The target is WD repeat-containing protein 91 from Eucarida.

Target sequence: MDGGVVNSCFMNHNGGLLVCGCNDGSVRIIDLRRPDVVASWPAHQGEVFTVRLSPQENNIYTIGSDNRFACWSMAQTGAHVMDQVLHERAAGPFLVGVGGASGGSGGRSVLLRPYGPLFALHQDGEHLLTCSPTGPIIYKVGDSGLEQVMAVGSSKTSVMTVDWCHTLQCGTSVAAALDGSVSVATLMHQ

Starting minibinder: GRVRIEQVGEPKKVGEFLLFNFKVFAEDGDEEVEPEEIARAARRLLRENIDYFEEVAREYAKR

A model of the two together, with the target as the first chain:
């Protein structure tokens, strides 16, 4: 295998390109009509769990098992734009496992395996909804990093996956937590 | 397994958002619900009810 297993993929608008986040930490772009890998670069230390294109398709956003959010340029394919740690102390929403080292690898960091996308991008290309141990968080995406805009929902909810509706009004999101709690948030000014 | 989802309490305003809360249960009572089933139920909830959520949010915006 020339790069490991694909964890997440996202097709561009015209359907000709597939952007993939892989378990070896790489992001790859595949031209579906050849097919061929047309770009590949190391994006994260660990696995890439979720990958998305901005609505204008000028940026690629990624979250990895290294608890980092990163942005990469489509125009200068793979050029790094920014990154940051998603959670100051606990290294992101999927590192809240009890007692826990992952098995077999010498007891290093422990990650909860994601059960779906770890972030969702608003259609405006400027807002991102993430998982966190204390509930979903909305960030504004800037050139130098993410700026927290608000916490959505309960502060006691360990969120395992989020989604935003991409086919209708762009103000409705869902977040699901390990304890069976589900929150839906929708804009009141649509 | 089979799951059911129930709304918890009234919707709440949080900033510019109206927040609806739900809980996923196993159909068989006290059994644990697998995380994948919770995630699937949440995505189905959003897709099947988005018009309702948006309609309720519009009504709350008039208050």
């Amino acid at each position: 295998m020339d790069g490991g297993v694909v964890n997440s993929c996202f097709m561009n608008h015209n359907g000709g390109l597939l952007v993939c986040g892989c378990n070896d930490g790489s992001v790859r772009i595949i031209d579906l009509r050849r097919p061929d890998v047309v770009a590949s670069w190391p994006a994260h230390q660990g696995e890439v769990f979720t990958v998305r294109l901005s609505p204008q398709e000028n940026n690629i956003y990624t979250i990895g098992s290294d608890n980092r959010f990163a942005c990469w340029s489509m125009a200068q394919t793979g050029a790094h734009v920014m990154d940051q740690v998603l959670h100051e102390r606990a290294a992101g929403p999927f590192l809240v496992g009890v007692g826990g080292a992952s098995g077999g690898s010498g007891g290093r960091s422990v990650l909860l395996r994601p059960y779906g996308p770890l972030f969702a991008l608003h259609q405006d290309g400027e807002h991102l909804l993430t998982c966190s141990p204390t509930g979903p968080i909305i960030y504004k995406v800037g050139d130098s990093g993410l700026e927290q805009v608000m916490a959505v929902g309960s502060s006691k909810t360990s969120v395992m996956t989020v989604d935003w509706c991409h086919t209708l009004q762009c103000g409705t999101s869902v977040a699901a937590a390990l304890d069976g709690s589900v929150s839906v948030a929708t804009l009141m000014h649509q | 397994g089979r799951v059911r989802i129930e709304q918890v309490g009234e919707p709440k305003k949080v900033g510019e958002f109206l927040l609806f809360n739900f809980k996923v249960f196993a159909e068989d009572g006290d059994e644990e619900v697998e995380p994948e089933e919770i995630a699937r139920a949440a995505r189905r909830l959003l897709r099947e009810n988005i018009d309702y959520f948006e309609e309720v949010a519009r009504e709350y915006a008039k208050r």

Every structure and binding outcome here is predicted by computation, not measured.

What does p.Leu46Gln/p.Asp51Glu do to the starting binder, the first parent? On its helix, Leu46 touches target Asp163, Cys165, Thr172 and Val174, while Asp51 has no steady partner.

Result: The modelled interaction is essentially unchanged, and the parent stays. Gln46 still meets target Cys165 and Val174 and hydrogen-bonds to the Thr172 backbone, which may offset lost nonpolar contact. Glu51 remains free.

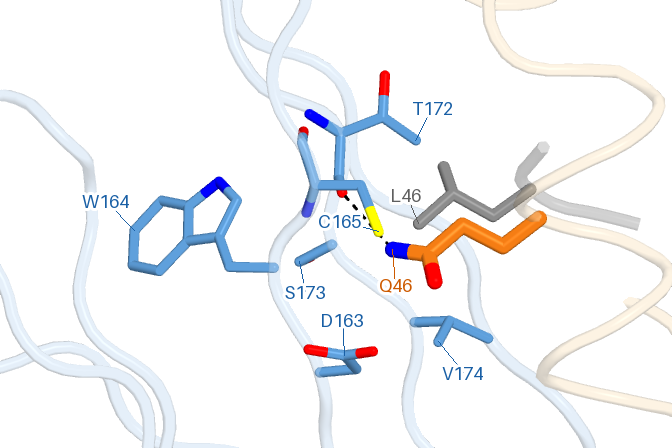
Binder p.Leu46Gln near target Cys165, Thr172 and Val174, with the old side chain gray, the new one orange and target residues blue. Here and below, any dashes link polar atoms that lie close in one sampled model; some don't hold up in repeat predictions, and the text doesn't count them.

How does p.Phe20Ala/p.Ile50Val fare? Binder Phe20 meets target Val184 through both backbone and side chain, and binder Ile50 rests on target Cys165 and Thr172.

Result: The design scores about level with the parent and is set aside. Ala20 keeps the backbone hydrogen bond, suggesting that the ring is dispensable. Val50 touches target Cys165 and Thr167.

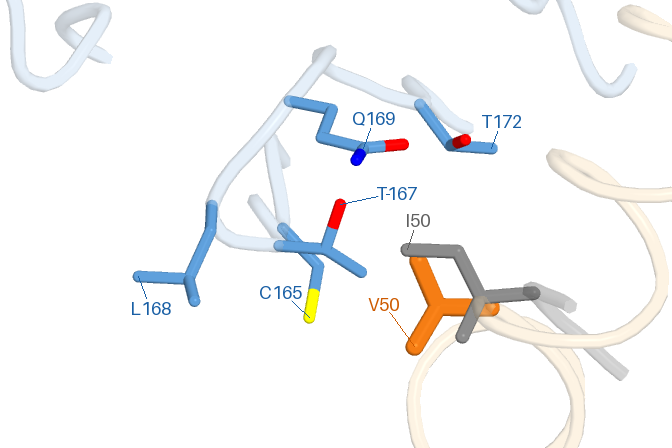
Binder p.Ile50Val beside target Cys165, Thr167 and Thr172.

What follows from p.Leu18Arg/p.Glu54Arg? Binder Leu18 pairs its backbone with target Thr186 and leans on Met188; binder Glu54 only grazes target Gln169, Thr172 and Thr186.

Result: Predicted binding holds steady, so the parent remains. Arg18 preserves leucine's contacts, perhaps through its long aliphatic stem. Arg54 hydrogen-bonds to target Gln169 without evident benefit.

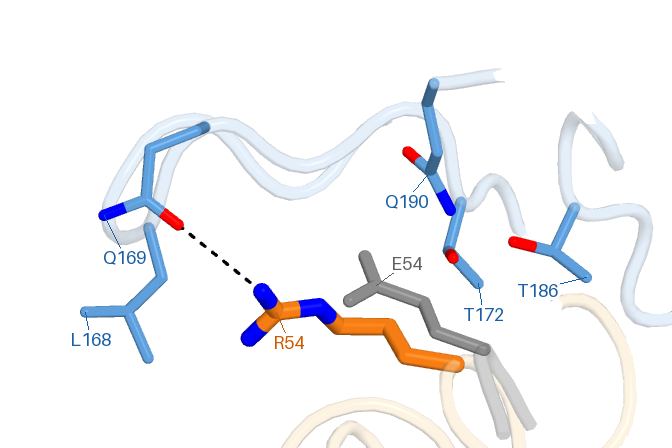
Binder p.Glu54Arg with target Gln169, Thr172 and Thr186.

What about p.Leu19Val/p.Phe20Trp/p.Lys23Arg, all in the binder's third strand? Leu19 contacts target Gly153 and Ala185, Phe20 target Val184, and Lys23 target Gly180.

Result: The design is expected to bind about as well as the parent and is not kept. Val19 shifts to target Val152, Trp20 retains phenylalanine's contacts, and Arg23 adds a hydrogen bond to the target's Asp179 backbone. The strand pairing persists, which may explain the tolerance.

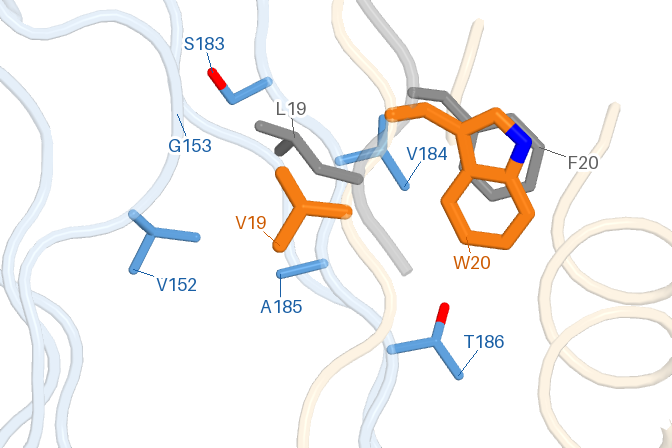
Binder p.Phe20Trp/p.Leu19Val alongside target Val152, Val184 and Ala185.

How does the helix respond to p.Ile38Asp/p.Phe53Ile? Binder Ile38 lies against target Met160 and Gly180, and binder Phe53 against target Val184.

Result: The modelled interaction gets much weaker, and the mutations are dropped. Asp38 loses target Met160, while Ile53 touches target Val184 and Thr186. Binder Phe20, Lys23 and Val24 also lose packing contacts. A short carboxylate probably suits the nonpolar methionine poorly, though neither mutation is tested alone.

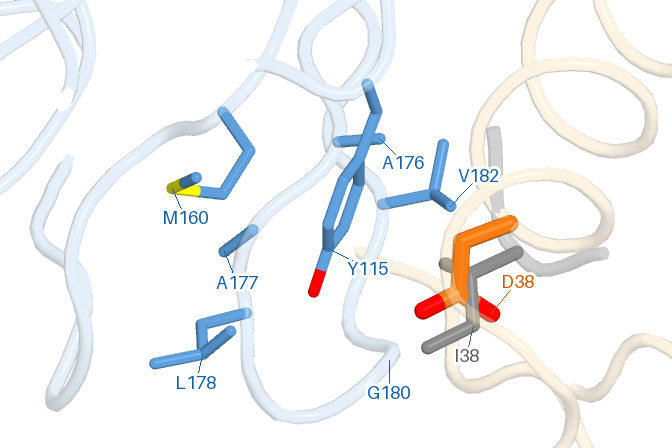
Binder p.Ile38Asp near target Met160 and Gly180.

What happens with p.Lys13Gly/p.Pro35Ala? Lys13, in the binder's second strand, touches target Met188; Pro35, in its helix, meets target Tyr115, Met160 and Leu178.

Result: There is little predicted change, and the parent stands. Gly13 has no steady contact, and Ala35 keeps target Tyr115 and Met160 but gives up Leu178. The lost contacts appear to contribute little.

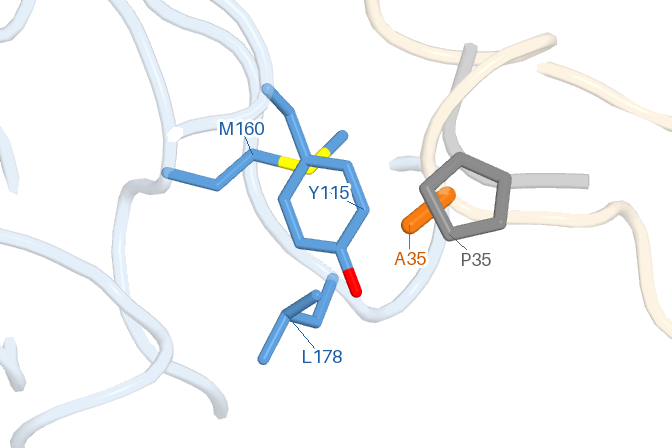
Binder p.Pro35Ala with target Tyr115, Met160 and Leu178.

Where does p.Gly15Tyr/p.Leu19Tyr/p.Phe53His lead? Binder loop residue Gly15 skims target Met150 and Met188, binder Leu19 touches target Gly153 and Ala185, and binder Phe53 meets target Val184.

Result: The design roughly ties with the parent, which stays. Tyr19 keeps leucine's partners and adds target Val152, hydrogen-bonding to its backbone. Tyr15 only brushes target Met188, and His53 retains target Val184. The added hydrogen bonding may merely replace bonds to water.

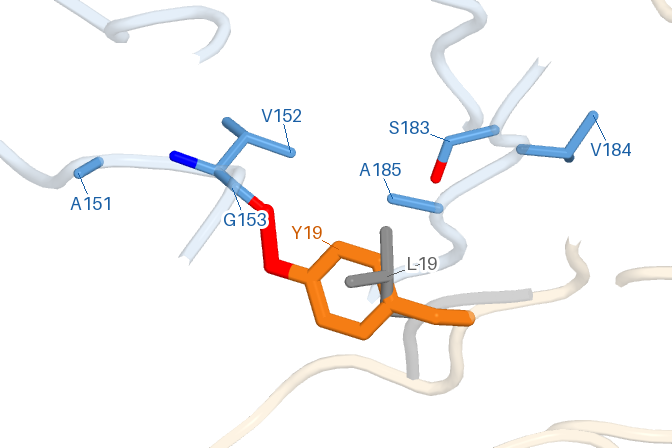
Binder p.Leu19Tyr beside target Val152, Gly153 and Ala185.

What does p.Leu19Val/p.Ile50Val do? In the parent, Leu19 sits against target Gly153 and Ala185, and the binder's Ile50 against target Cys165 and Thr172.

Result: This design is expected to be a stronger binder and becomes the parent. Val19 only grazes target Val152 and Ser183 through Ala185, while Val50 keeps target Thr172. These sparser contacts do not explain the gain. Each mutation appears earlier, with other partners, in a design with no net change, so the combination may matter.

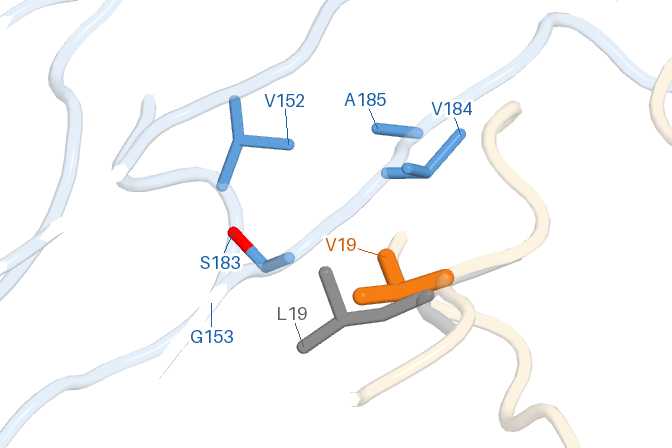
Binder p.Leu19Val near target Val152, Gly153 and Ala185.

How does p.Leu18Asn/p.Ile38Leu/p.Ala42Thr compare with this new parent? Binder Leu18 engages target Thr186 and Met188. On the binder helix, Ile38 meets target Met160 and Gly180, and Ala42 meets target Val182.

Result: It scores below the parent and is discarded. Asn18 and Leu38 keep the old partners, but Thr42 moves to target Val174 and Ala176. Binder Ile5 and Phe22 lose their packing against target Val182, and binder Phe20 against target Val184. Threonine's extra bulk may disturb a close fit, though its effect is not isolated.

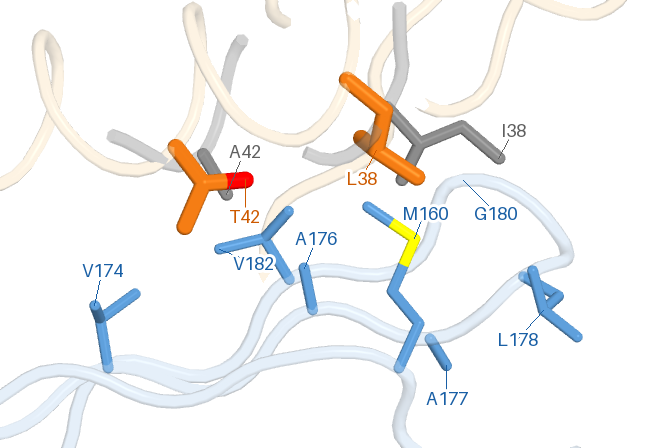
Binder p.Ile38Leu/p.Ala42Thr with target Met160, Val174, Ala176 and Val182.

What comes of p.Ile38Lys/p.Leu45Phe? Binder Ile38 contacts target Met160 and Gly180, while binder Leu45 hardly reaches target Val182 and Val184.

Result: Modelled binding is about the same, and the parent is retained. Lys38 keeps isoleucine's partners and hydrogen-bonds to the target's Leu178 backbone; Phe45 finds no steady contact. Unlike aspartate, lysine has a long nonpolar stem that can plausibly stand in for isoleucine.

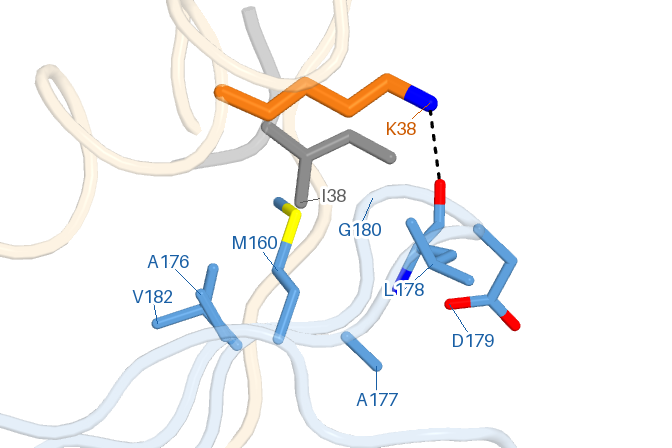
Binder p.Ile38Lys beside target Met160, Leu178 and Gly180.

What is the effect of p.Gly1Arg/p.Arg40Glu/p.Leu46Met? Binder Gly1, at the chain's start, and Arg40, in the helix, have no steady partners; Leu46 touches target Cys165, Thr172 and Val174.

Result: A weaker binder is expected, so the parent stays. Met46 adds target Asp163 and Ser173, but binder Ile5 and Phe22 lose their packing against target Val182. Arg1 and Glu40 stay off the interface. The cost could lie in that lost packing, methionine's flexibility or the altered charges.

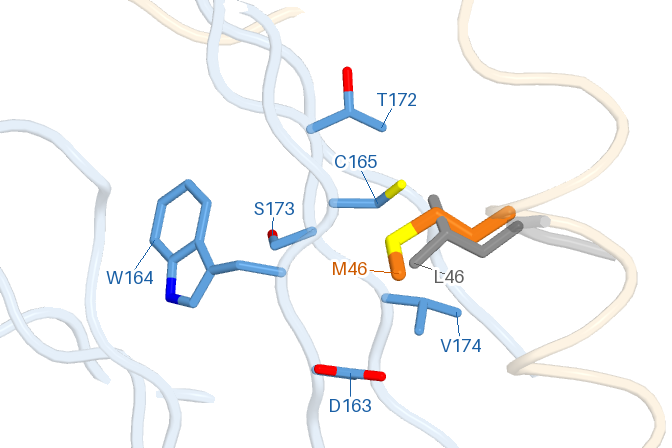
Binder p.Leu46Met near target Asp163, Cys165, Ser173 and Val174.

How does p.Phe22Asp/p.Glu34Asp/p.Phe53Pro turn out? Binder Phe22 pairs its backbone with target Val182 and covers Val182 and Val184. The binder's Glu34 sits free in a loop, and its Phe53 touches target Thr172 and Val184.

Result: The design scores far below the parent and is dropped. Asp22 pairs with target Val184 instead, and binder Val24 loses its backbone bond to target Gly180, suggesting a slipped strand. Pro53 meets target Thr167, Cys170 and Thr186; Asp34 stays free. A charge facing valines and a proline within a helix are both plausible causes.

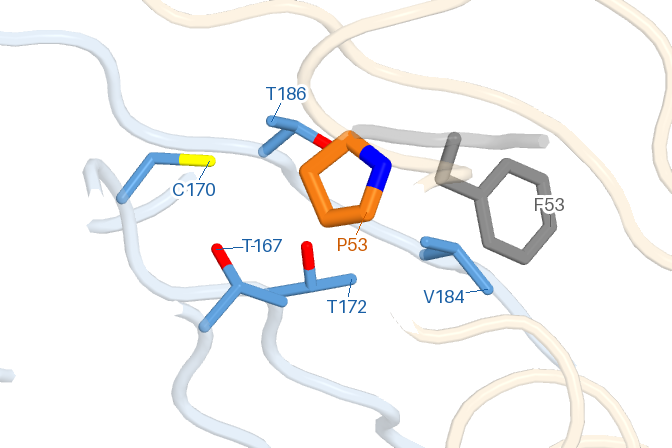
Binder p.Phe53Pro with target Thr167, Cys170, Val184 and Thr186.

What about p.Phe17Tyr/p.Asn21Leu in the binder's third strand? Phe17 nestles among target Ile138, Met150, Ala185, Thr186 and Leu187, while binder Asn21 skims target Val182 and Ser183.

Result: The prediction hardly moves, and neither mutation is kept. Tyr17 holds the same partners, probably because the aromatic ring is preserved. Leu21 settles against target Ser183.

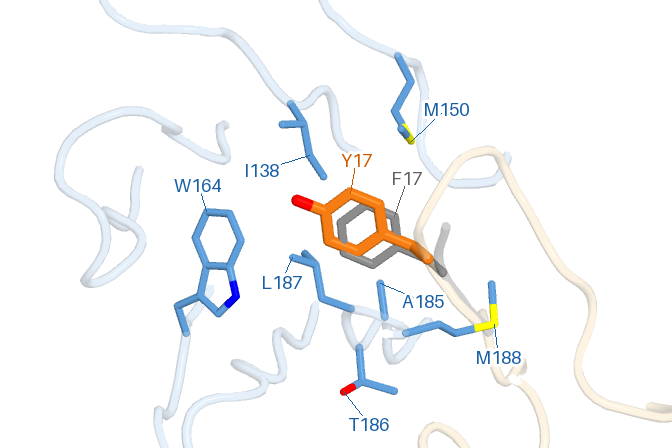
Binder p.Phe17Tyr among target Ile138, Met150 and Leu187.

What does p.Glu34Gln/p.Glu54Ala bring? Binder Glu34 has no steady partner, whereas in this parent Glu54 touches target Cys170 and hydrogen-bonds to Thr172.

Result: The modelled interaction gets weaker, and the parent stands. Ala54 only brushes target Cys170 and Thr186, and binder Ala57 loses target Thr186. Since Gln34 remains off the interface, the missing hydrogen bond is the likelier cause.

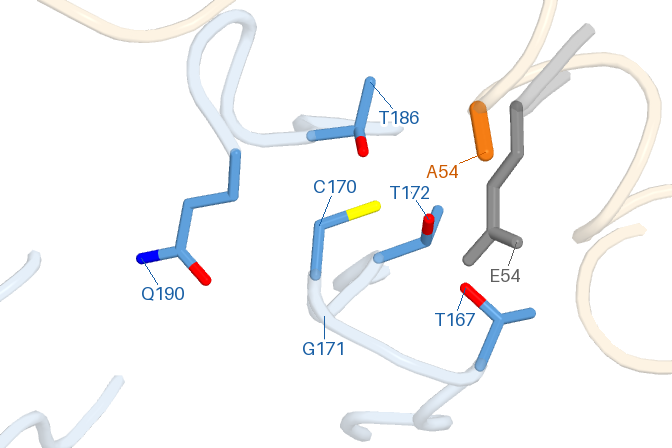
Binder p.Glu54Ala near target Cys170, Thr172 and Thr186.

How does p.Phe20Trp/p.Leu46Phe/p.Glu54Asp fare? Binder Phe20 engages target Val184, binder Leu46 touches target Cys165, Thr172 and Val174, and binder Glu54 meets target Cys170 and Thr172.

Result: It scores above the parent and replaces it. Trp20 keeps the same contacts, while Phe46 extends to target Asp163, Trp164 and Ser173. Asp54 adds hydrogen bonds to the backbone of target Gly171 and Thr172, and binder Phe17 gains target His127 and Trp164. A broad, rigid ring and a well-placed carboxylate may both help, but no mutation can be credited alone.

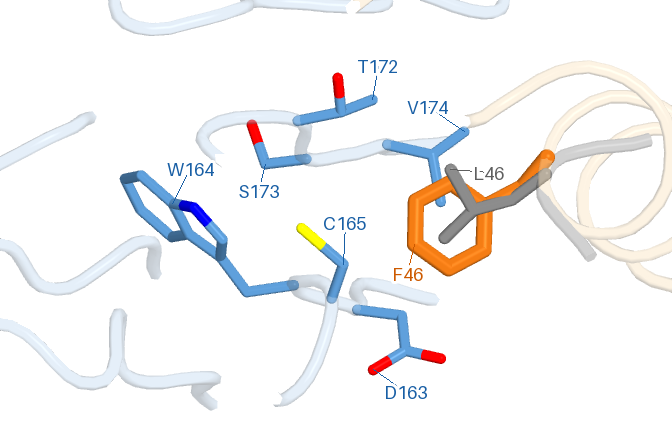
Binder p.Leu46Phe with target Asp163, Trp164, Cys165 and Val174.

What happens with p.Val24Pro/p.Asp54Glu? Binder Val24 touches target Gly180 and shares a backbone hydrogen bond with it; binder Asp54 contacts target Cys170 and hydrogen-bonds to Gly171 and Thr172.

Result: This is expected to be a weaker binder and is not carried forward. Glu54 keeps aspartate's contacts, but Pro24 touches target Gly180 without the hydrogen bond. Binder Phe17 also loses target His127 and Ile138. Proline lacks an amide hydrogen, so frayed strand pairing is the likely reason.

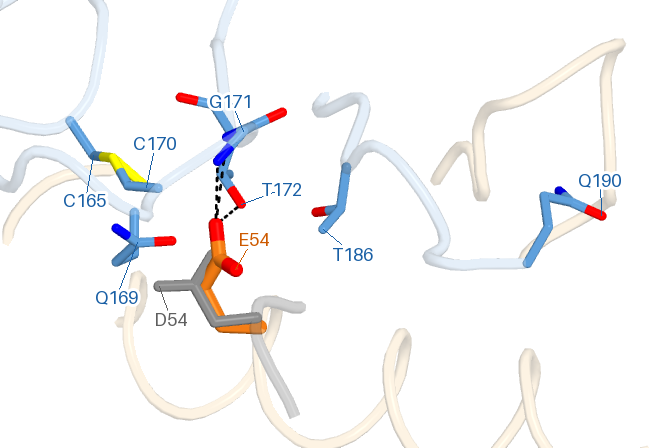
Binder p.Asp54Glu beside target Cys170, Gly171 and Thr172.

Where does p.Val19Leu/p.Lys23Tyr/p.Phe46Val lead? Binder Val19 now touches target Ala185, and binder Lys23 meets target Gly180 and hydrogen-bonds to the Asp179 backbone. Binder Phe46 spans target Asp163 through Cys165 and Thr172 through Val174.

Result: The modelled interaction gets far weaker, and the parent stays. Leu19 adds target Met150 and Val152, and Tyr23 adds target Ser181. Val46 reaches target Val184 but loses Asp163, Trp164 and Ser173. Valine may be too short for this patch and less suited to a helix, although the other mutations could share the blame.

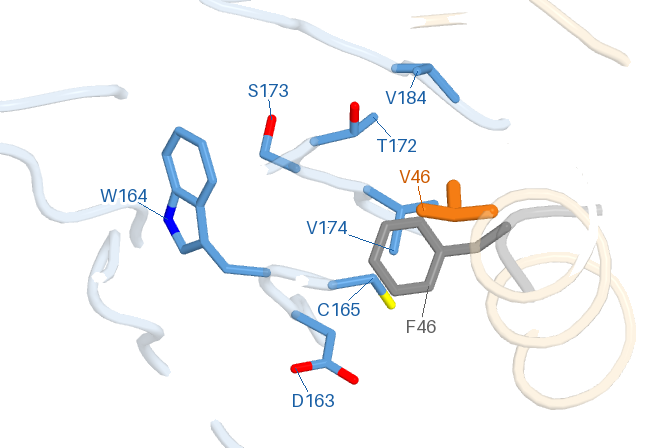
Binder p.Phe46Val near target Asp163, Trp164, Val174 and Val184.

The best design overall carries p.Leu19Val/p.Phe20Trp/p.Leu46Phe/p.Ile50Val/p.Glu54Asp and is expected to be a far stronger binder than the start, with a confidently predicted interface.

Its sequence: GRVRIEQVGEPKKVGEFLVWNFKVFAEDGDEEVEPEEIARAARRLFRENVDYFDEVAREYAKR

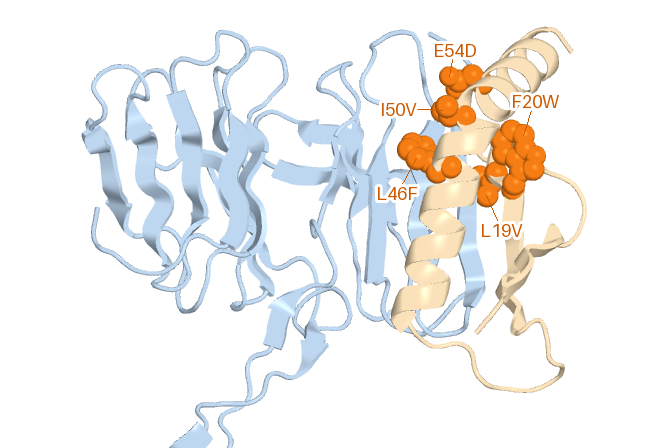
The whole final complex, with the target pale blue, the binder pale orange and side chains that differ from the start as orange spheres.

What does this target want from a binder? The predictions favor a strand whose backbone, at binder positions 16, 18, 20, 22 and 24, pairs with target Met188, Thr186, Val184, Val182 and Gly180. Binder side chains at 18 and 20 can vary. The favored designs have an aromatic ring at 17 beside target Ile138 and Met150, valine at 19, and phenylalanine at 22 over target Val182 and Val184.

On the binder helix, they favor isoleucine or lysine at 38 against target Met160, a small residue at 42, phenylalanine at 46 across the patch around target Trp164 and Val174, and valine at 50. Position 54 appears to want a hydrogen-bonding side chain, such as aspartate, near target Gly171 and Thr172. They disfavor aspartate at binder 22 or 38, proline at 24 or 53, valine at 46 and alanine at 54, with the caution that each preference is inferred from mutations made in combination.